Designing a minibinder against the phosphomevalonate dehydratase small subunit

The target is the phosphomevalonate dehydratase small subunit: MEIKGRSISKGIVEGEALVSHKPISFLGGVNKEGIVVDRESDIYGKSIKDRILVFPTGKGSTVGSYVIYALGRKGILKGIVNRECEPIVATGAILGRIPLVDNIDISKIETGDWVVLDGDKGIVKIYKRD

The starting binder is: ESREERKRRAEREIREILRQLLALMRRIEELEEEEEEESEEEVAAVRREYEEPFNEFDYIIRLVPGLNSDEFIRLLREVAEEEEEEQ

A model of the two together, with the target as the first chain:
Amino acid sequence: MEIKGRSISKGIVEGEALVSHKPISFLGGVNKEGIVVDRESDIYGKSIKDRILVFPTGKGSTVGSYVIYALGRKGILKGIVNRECEPIVATGAILGRIPLVDNIDISKIETGDWVVLDGDKGIVKIYKRD
Amino acid sequence: ESREERKRRAEREIREILRQLLALMRRIEELEEEEEEESEEEVAAVRREYEEPFNEFDYIIRLVPGLNSDEFIRLLREVAEEEEEEQ
Repeated sequence: MEIKGRSISKGIVEGEALVSHKPISFLGGVNKEGIVVDRESDIYGKSIKDRILVFPTGKGSTVGSYVIYALGRKGILKGIVNRECEPIVATGAILGRIPLVDNIDISKIETGDWVVLDGDKGIVKIYKRD
Repeated sequence: ESREERKRRAEREIREILRQLLALMRRIEELEEEEEEESEEEVAAVRREYEEPFNEFDYIIRLVPGLNSDEFIRLLREVAEEEEEEQ
């Protein structure tokens, strides 16, 4: 399945999807190793490492832009798909060189799906797990 | 001052804040990578710089109309590309 969205941050990557249905706050919600440590998160305890992180939108402190930037620089956060990207996530992704496409109906993606993220064209290809 | 001149001035101000933010992010990254044990004074200095650009960034994204639009993304990409060309 191929969905056209909006190119936010360029680059082409692929990986297994990790889907959160709730907004993510990176400051205090994701640690330096890429583990989700926000106990209120529906993906609490999961690792974002080597995955395409899929979530509706960001929230919280603008310091979260640095958290995202650093995760990109370390090669931990591979790519992002959003329903609607907000400035904190956009800033961290663009400056941290993390491919990002938004305006995607993320209900089409499930954790474990294989995702090809084309941040240059704003295209998301979804290969269902089964 | 015309509407177009106000827009250009606002864009220049936003670009400058984004440049300062990127410079700060790189500074923090360098400190985190270079030493497990660092001077408390150096970390404290970065924290003071850290607050000011992020406070300005928070003001921009919460209070200035249009910053969550395609225009903000364009400005952000331009700043990121400027940094890449300087390397």

All structures and outcomes here are computed predictions, and none comes from an experiment.

The first step puts glutamine in place of Leu22, arginine in place of Ile28 and lysine in place of Glu32, all on the binder's first helix. The variant scores far below the starting design, which remains the incumbent. In that design Leu22 rests against the target's Leu95, while Ile28 and Glu32 meet its Tyr66, the glutamate with a hydrogen bond. No reliable pose emerges for the variant, plausibly because two hydrophobic contact residues turn polar as a charge is reversed.

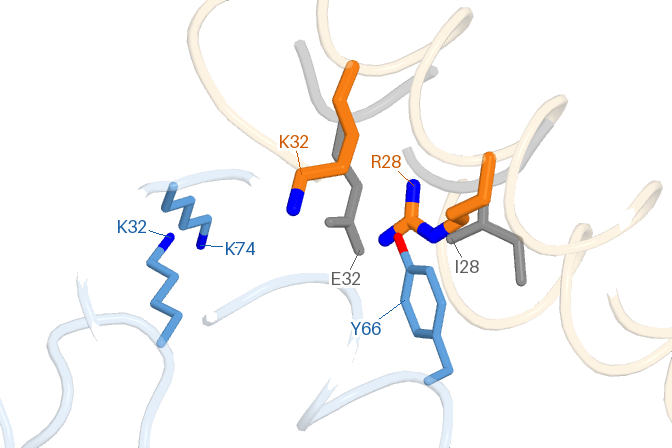
Lysine in place of Glu32 and arginine in place of Ile28, with old side chains gray, new ones orange and the target's Lys32, Tyr66 and Lys74 blue. In every panel, a dashed line is a polar contact in that particular model; only those that persist from model to model count as bonds in the text.

Next come phenylalanine in place of Ile61 on the second helix and, on the third, asparagine in place of Ile73 and phenylalanine in place of Leu76. This scores far below the incumbent. Ile61 normally touches the target's Thr62 and Pro87, Ile73 its Ile8 and Ile94, and Leu76 its Ala90, Thr91, Ile94 and Leu95. The variant cannot be placed with confidence, but this largely nonpolar surface may poorly accommodate an amide and two bulky rings.

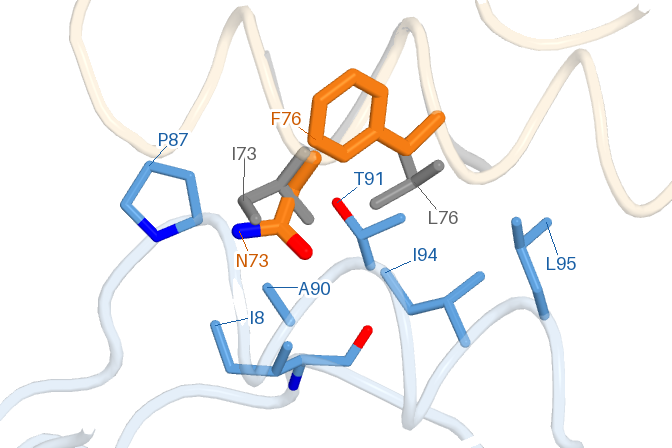
Asparagine in place of Ile73 and phenylalanine in place of Leu76, laid onto the earlier pose beside the target's Ile8, Thr91, Ile94 and Leu95.

With glutamine in place of Arg26, leucine in place of Asp58 and leucine in place of Ala80, one on each helix, the design scores above the incumbent and replaces it. Position 26 only grazes the target's Tyr69 either way. Position 58 moves from the target's Thr62 to its Pro87, and position 80 trades a backbone hydrogen bond to the target's Arg97 for packing against its Ile94. Nearby, the binder's Tyr50 gains a hydrogen bond to the target's Ser65, while the binder's Phe57 loses its packing. The added hydrophobic contact is a likely benefit, though no mutation can be credited alone.

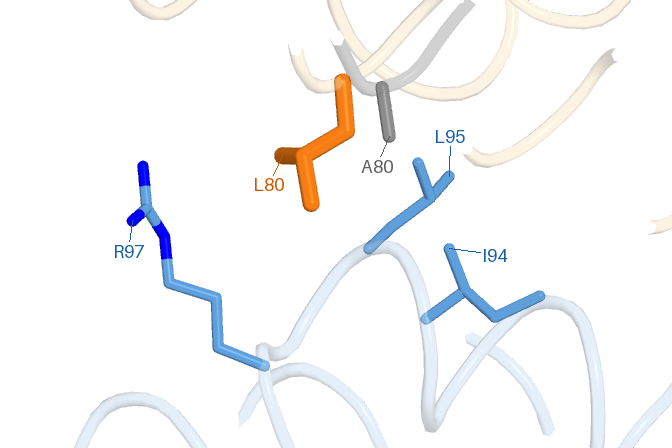
Leucine in place of Ala80, with the target's Ile94, Leu95 and Arg97.

Arginine in place of Leu22, glutamate in place of Gln26 and valine in place of Ile61 together score far below the new incumbent. There is no trustworthy pose to inspect. Gln26 has little contact to lose, so suspicion falls on putting a charge against the target's Leu95 and shortening the side chain that reaches its Pro87.

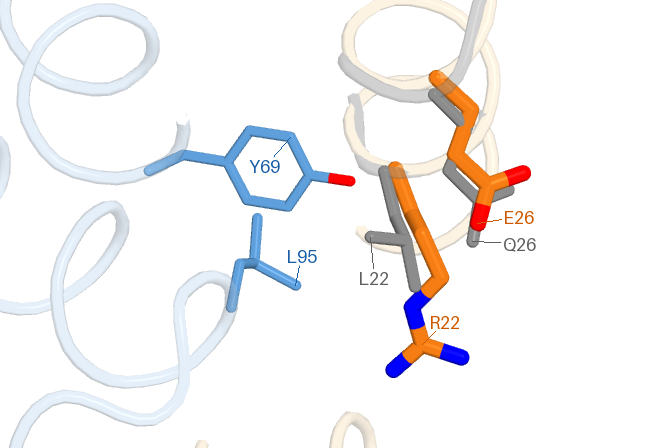
Arginine in place of Leu22 and glutamate in place of Gln26, with the target's Tyr69 and Leu95.

The following step tries histidine in place of Leu22 and, on the second helix, phenylalanine in place of Glu51 and leucine in place of Phe54. It scores far below the incumbent. Positions 22 and 51 keep their target partners, Leu95 and Val63. Phe54, however, spans the target's Thr62, Ser65, Ile88 and Thr91, whereas leucine reaches only Thr62 and Ile88. The binder's Leu58, Leu76 and Glu84 also lose packing, which suggests a looser fit across the interface.

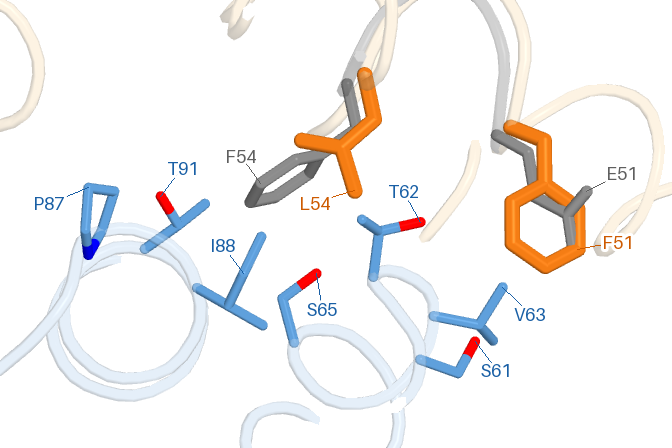
Leucine in place of Phe54 and phenylalanine in place of Glu51, with the target's Thr62, Val63, Ser65, Ile88 and Thr91.

A variant with valine in place of Ile28, histidine in place of Phe54 and glutamate in place of Ile73 scores far below the incumbent. Its placement on the target is uncertain. Histidine would bring a polar ring toward the target's Ile88, and glutamate a charge toward its Ile8 and Ile94, probably with little to repay them for shedding water.

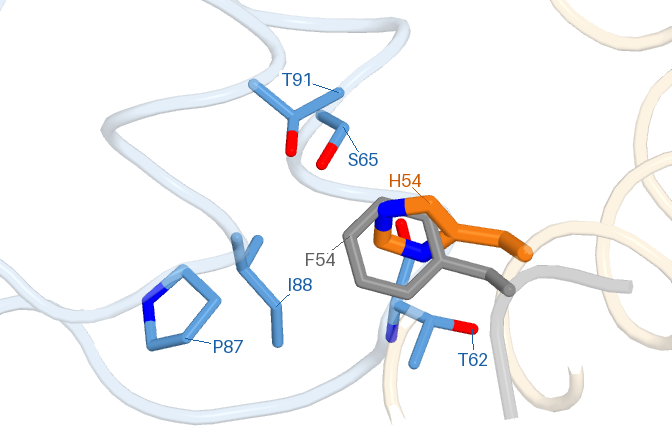
Histidine in place of Phe54, with the target's Thr62, Ser65, Ile88 and Thr91.

Histidine in place of Glu84, a single mutation near the end of the third helix, scores below the incumbent. The glutamate lies against the target's Arg97 and forms a salt bridge with it, while histidine makes no lasting contact. Since nothing else is mutated, this is fairly direct evidence that the charge pair helps.

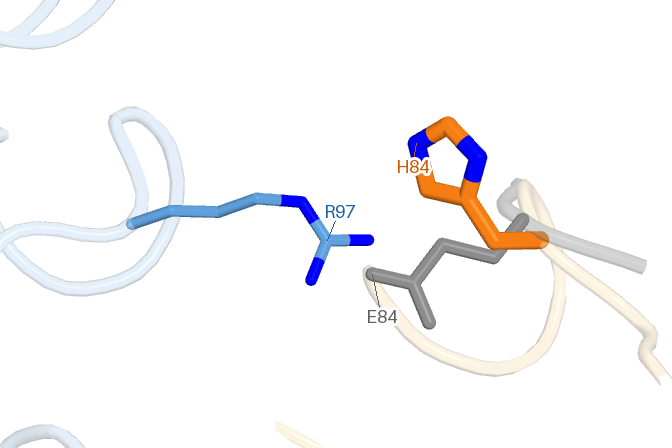
Histidine in place of Glu84, with the target's Arg97.

Phenylalanine in place of Ile61, now on its own, scores below the incumbent. Isoleucine sits against the target's Pro87, but the ring finds no steady partner. The binder's Phe54 meanwhile picks up that proline and lets go of the target's Ser65, so the extra bulk seems to disturb neighbouring packing.

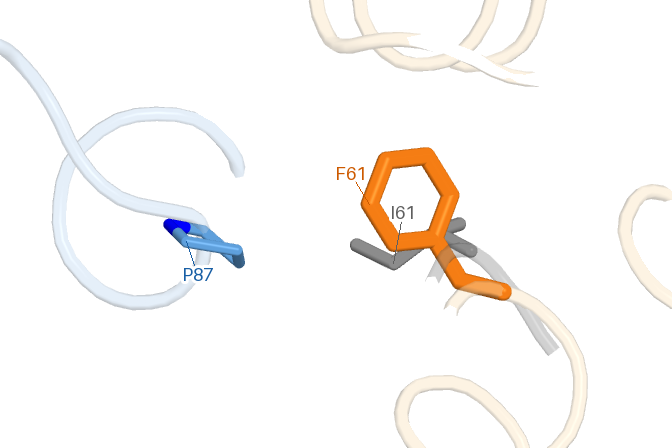
Phenylalanine in place of Ile61, with the target's Pro87.

Then come valine in place of Ile28, alanine in place of Leu76 and leucine in place of Glu84, and the result scores below the incumbent. Valine still meets the target's Tyr66. Alanine keeps the target's Ile94 but falls short of its Thr91 and Leu95, and Leu84 touches the target's Arg97 without being able to form the salt bridge. The binder also loses Tyr50's hydrogen bond and Leu80's packing, so several losses probably add up.

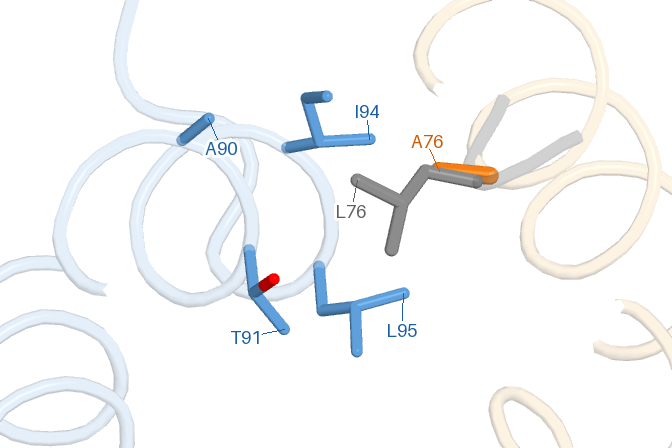
Alanine in place of Leu76, with the target's Ala90, Thr91, Ile94 and Leu95.

The next step combines leucine in place of Glu29, on the first helix, with methionine in place of Phe54 and valine in place of Ile73. It scores above the incumbent, and all three mutations are carried forward. Leu29 gives up a hydrogen bond to the target's Tyr69 and a salt bridge with its Arg73, and simply packs against both. Met54 holds the target's Thr62, Ile88 and Thr91, and Val73 keeps its Ile8 and Ile94. The binder's Tyr50 and Leu58 gain packing against the target's Tyr66 and Ile88 respectively. Flexible methionine may let the second helix settle while still reaching Thr91, which leucine at 54 misses, but its contribution is not isolated.

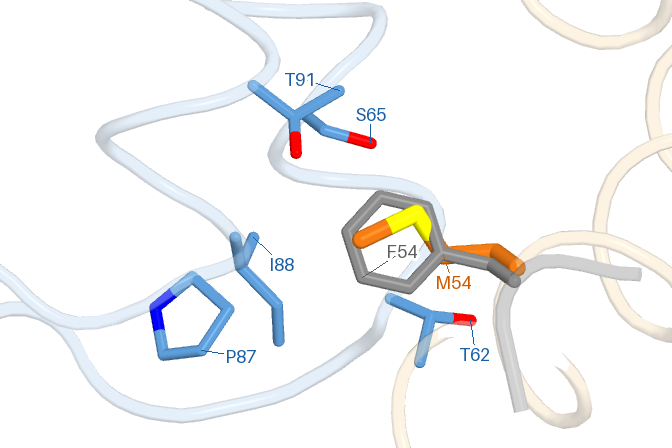
Methionine in place of Phe54, with the target's Thr62, Ile88 and Thr91.

Alanine in place of Leu29, lysine in place of Arg77 and valine in place of Leu80 give a design that scores far below this incumbent. From the third helix, Arg77 hydrogen-bonds to the target's Ser7 and to the backbone of its Ser7 and Ile8. Lysine merely brushes that strand, presumably because it lacks arginine's spread of donors. Ala29 also loses the target's Tyr69. New contacts, including Val80 against the target's Leu95, apparently do not compensate.

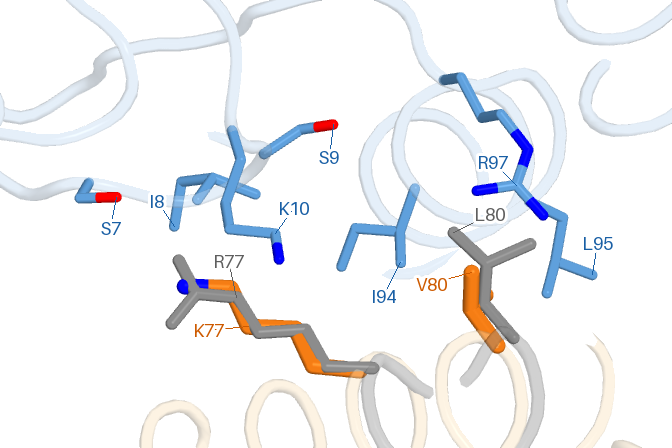
Lysine in place of Arg77 and valine in place of Leu80, with the target's Ser7, Ile8, Ile94 and Leu95.

With tyrosine in place of Gln26, leucine in place of Phe72 and aspartate in place of Glu84, the binder scores below the incumbent. Tyr26 stays at the fringe of the interface. Phe72, on the third helix, rests on the target's Pro87, a contact that leucine loses. Asp84 preserves the salt bridge with the target's Arg97 but not the packing. Aromatic rings pair well with proline, so the missing ring may matter, as may the shorter acid.

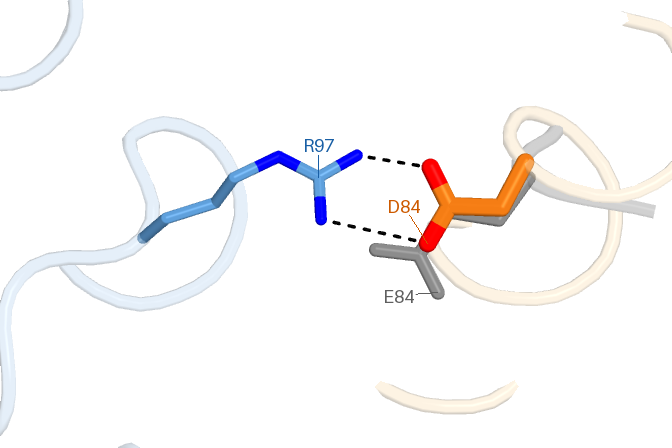
Aspartate in place of Glu84, with the target's Arg97.

Another step puts phenylalanine in place of Ile28, aspartate in place of Glu32 and threonine in place of Glu83, and scores below the incumbent. Phe28 still meets the target's Tyr66, but Asp32 leaves that tyrosine for salt bridges with the target's Lys32 and Lys74. Position 83, on the third helix, loses only a glancing contact with the target's Arg97. The hydrogen bond and packing at Tyr66 may be worth more than the new charge pairs.

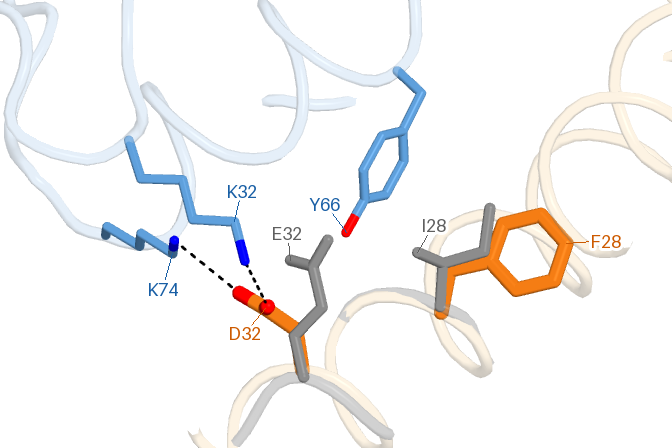
Aspartate in place of Glu32 and phenylalanine in place of Ile28, with the target's Lys32, Tyr66 and Lys74.

Glutamine in place of Leu29, phenylalanine in place of Leu76 and lysine in place of Arg77 together score far below the incumbent. Without a dependable pose, only the old contacts offer clues. The mutations put at risk the packing against the target's Tyr69 and Arg73, the fit among its Thr91, Ile94 and Leu95, and the hydrogen bonds to its Ser7 and Ile8.

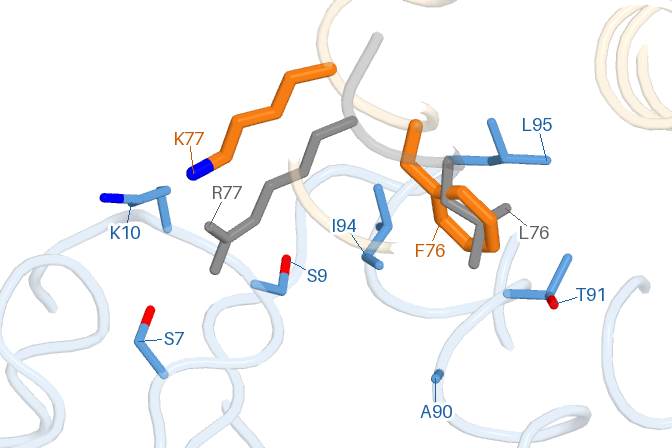
Lysine in place of Arg77 and phenylalanine in place of Leu76, with the target's Ser7, Lys10, Thr91, Ile94 and Leu95.

On the second helix, glutamine goes in place of Met54, phenylalanine in place of Leu58 and leucine in place of Ile61. The variant scores far below the incumbent. Gln54 makes hydrogen bonds to the target's Thr62 and the backbone of its Thr62 and Val63, but abandons its Ile88 and Thr91. Phe58 retains leucine's partners and adds that same Thr62, while Leu61 hardly reaches the target's Pro87. The binder's Tyr50 loses the target's Val63 and Ser65. The new polar bonds look like a poor exchange for what is lost.

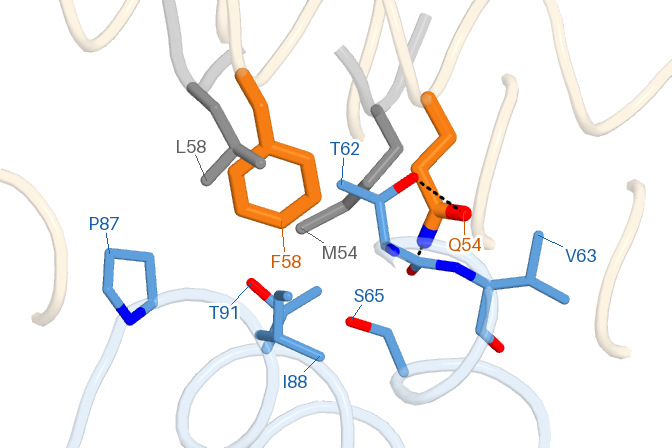
Glutamine in place of Met54 and phenylalanine in place of Leu58, with the target's Thr62, Val63, Pro87, Ile88 and Thr91.

A design with methionine in place of Glu32, aspartate in place of Asn55 and proline in place of Ser69 scores far below the incumbent. Methionine lies against the target's Tyr66 without the hydrogen bond, and proline, early in the third helix, loses serine's hydrogen bond to the target's Arg6. Position 55, on the second helix, only skims the target's Thr62 in either form. The missing bonds may account for part of the drop, and proline could also alter the local backbone.

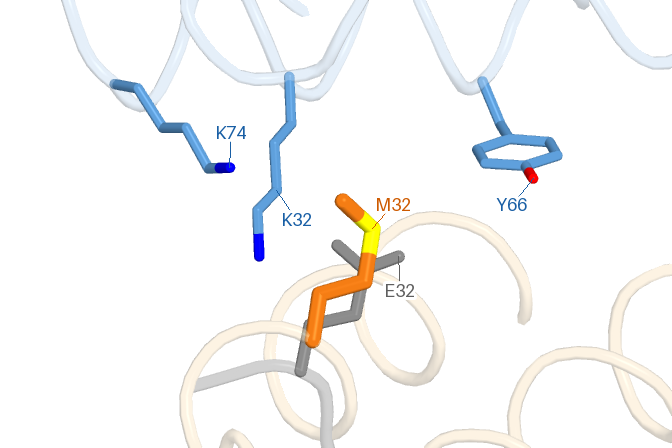
Methionine in place of Glu32, with the target's Lys32, Tyr66 and Lys74.

Valine in place of Phe57, alone on the second helix, scores above the incumbent and is kept. The ring by now only grazes the target's Pro87 and Thr91, and valine makes no persistent contact. The binder's Leu76 gains the target's Ala90, while the binder's Ile61 loses the target's Pro87. These contacts do not clearly explain the gain, though removing bulk may help the helices seat.

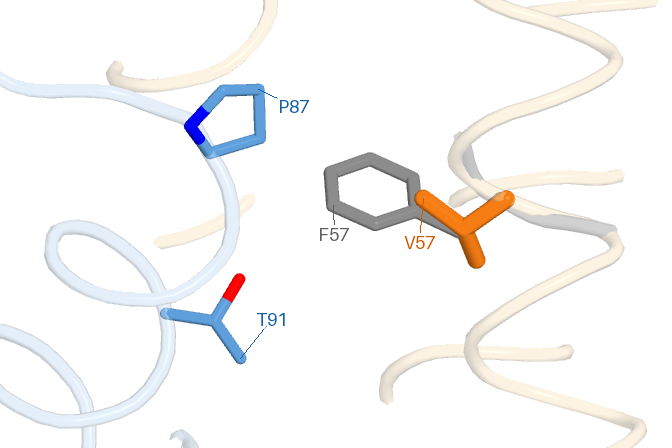
Valine in place of Phe57, with the target's Pro87 and Thr91.

That design is the best of the run, scoring far above the start with a confidently predicted interface. It carries Gln26, Leu29, Met54, Val57, Leu58, Val73 and Leu80.

Its sequence is: ESREERKRRAEREIREILRQLLALMQRILELEEEEEEESEEEVAAVRREYEEPMNEVLYIIRLVPGLNSDEFVRLLREVLEEEEEEQ

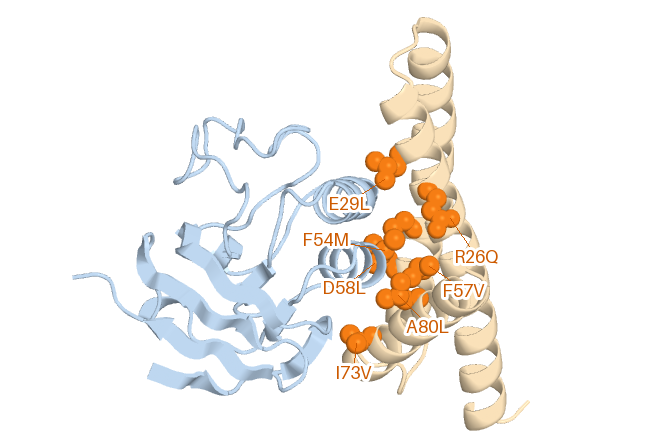
The whole final complex, with the target pale blue, the binder pale orange and side chains that differ from the start as orange spheres.

For this target, the predictions favor a broad hydrophobic face of mostly medium-sized side chains. The binder's Leu22, Met54, Leu58, Phe72, Val73, Leu76 and Leu80 cover the target helix from Pro87 to Leu95. The binder's Met25, Ile28, Leu29 and Tyr50 cover the target's stretch from Val63 to Arg73, although Met25 and Tyr50 are never varied. Around this face, the favored polar contacts run from the binder's Glu32 to the target's Tyr66, from Ser69 and Asp70 to its Arg6, from Arg77 to its Ser7 and Ile8, and from Glu84 to its Arg97.

The predictions disfavor polar or charged side chains at binder positions 22, 54 and 73, a much larger or smaller residue at 76, and even conservative replacements for Glu32, Arg77 and Glu84. Most of that is inferred from combined mutations. The preferences tested singly are for glutamate over histidine at 84, and for isoleucine at 61 and valine at 57 over a bulky phenylalanine.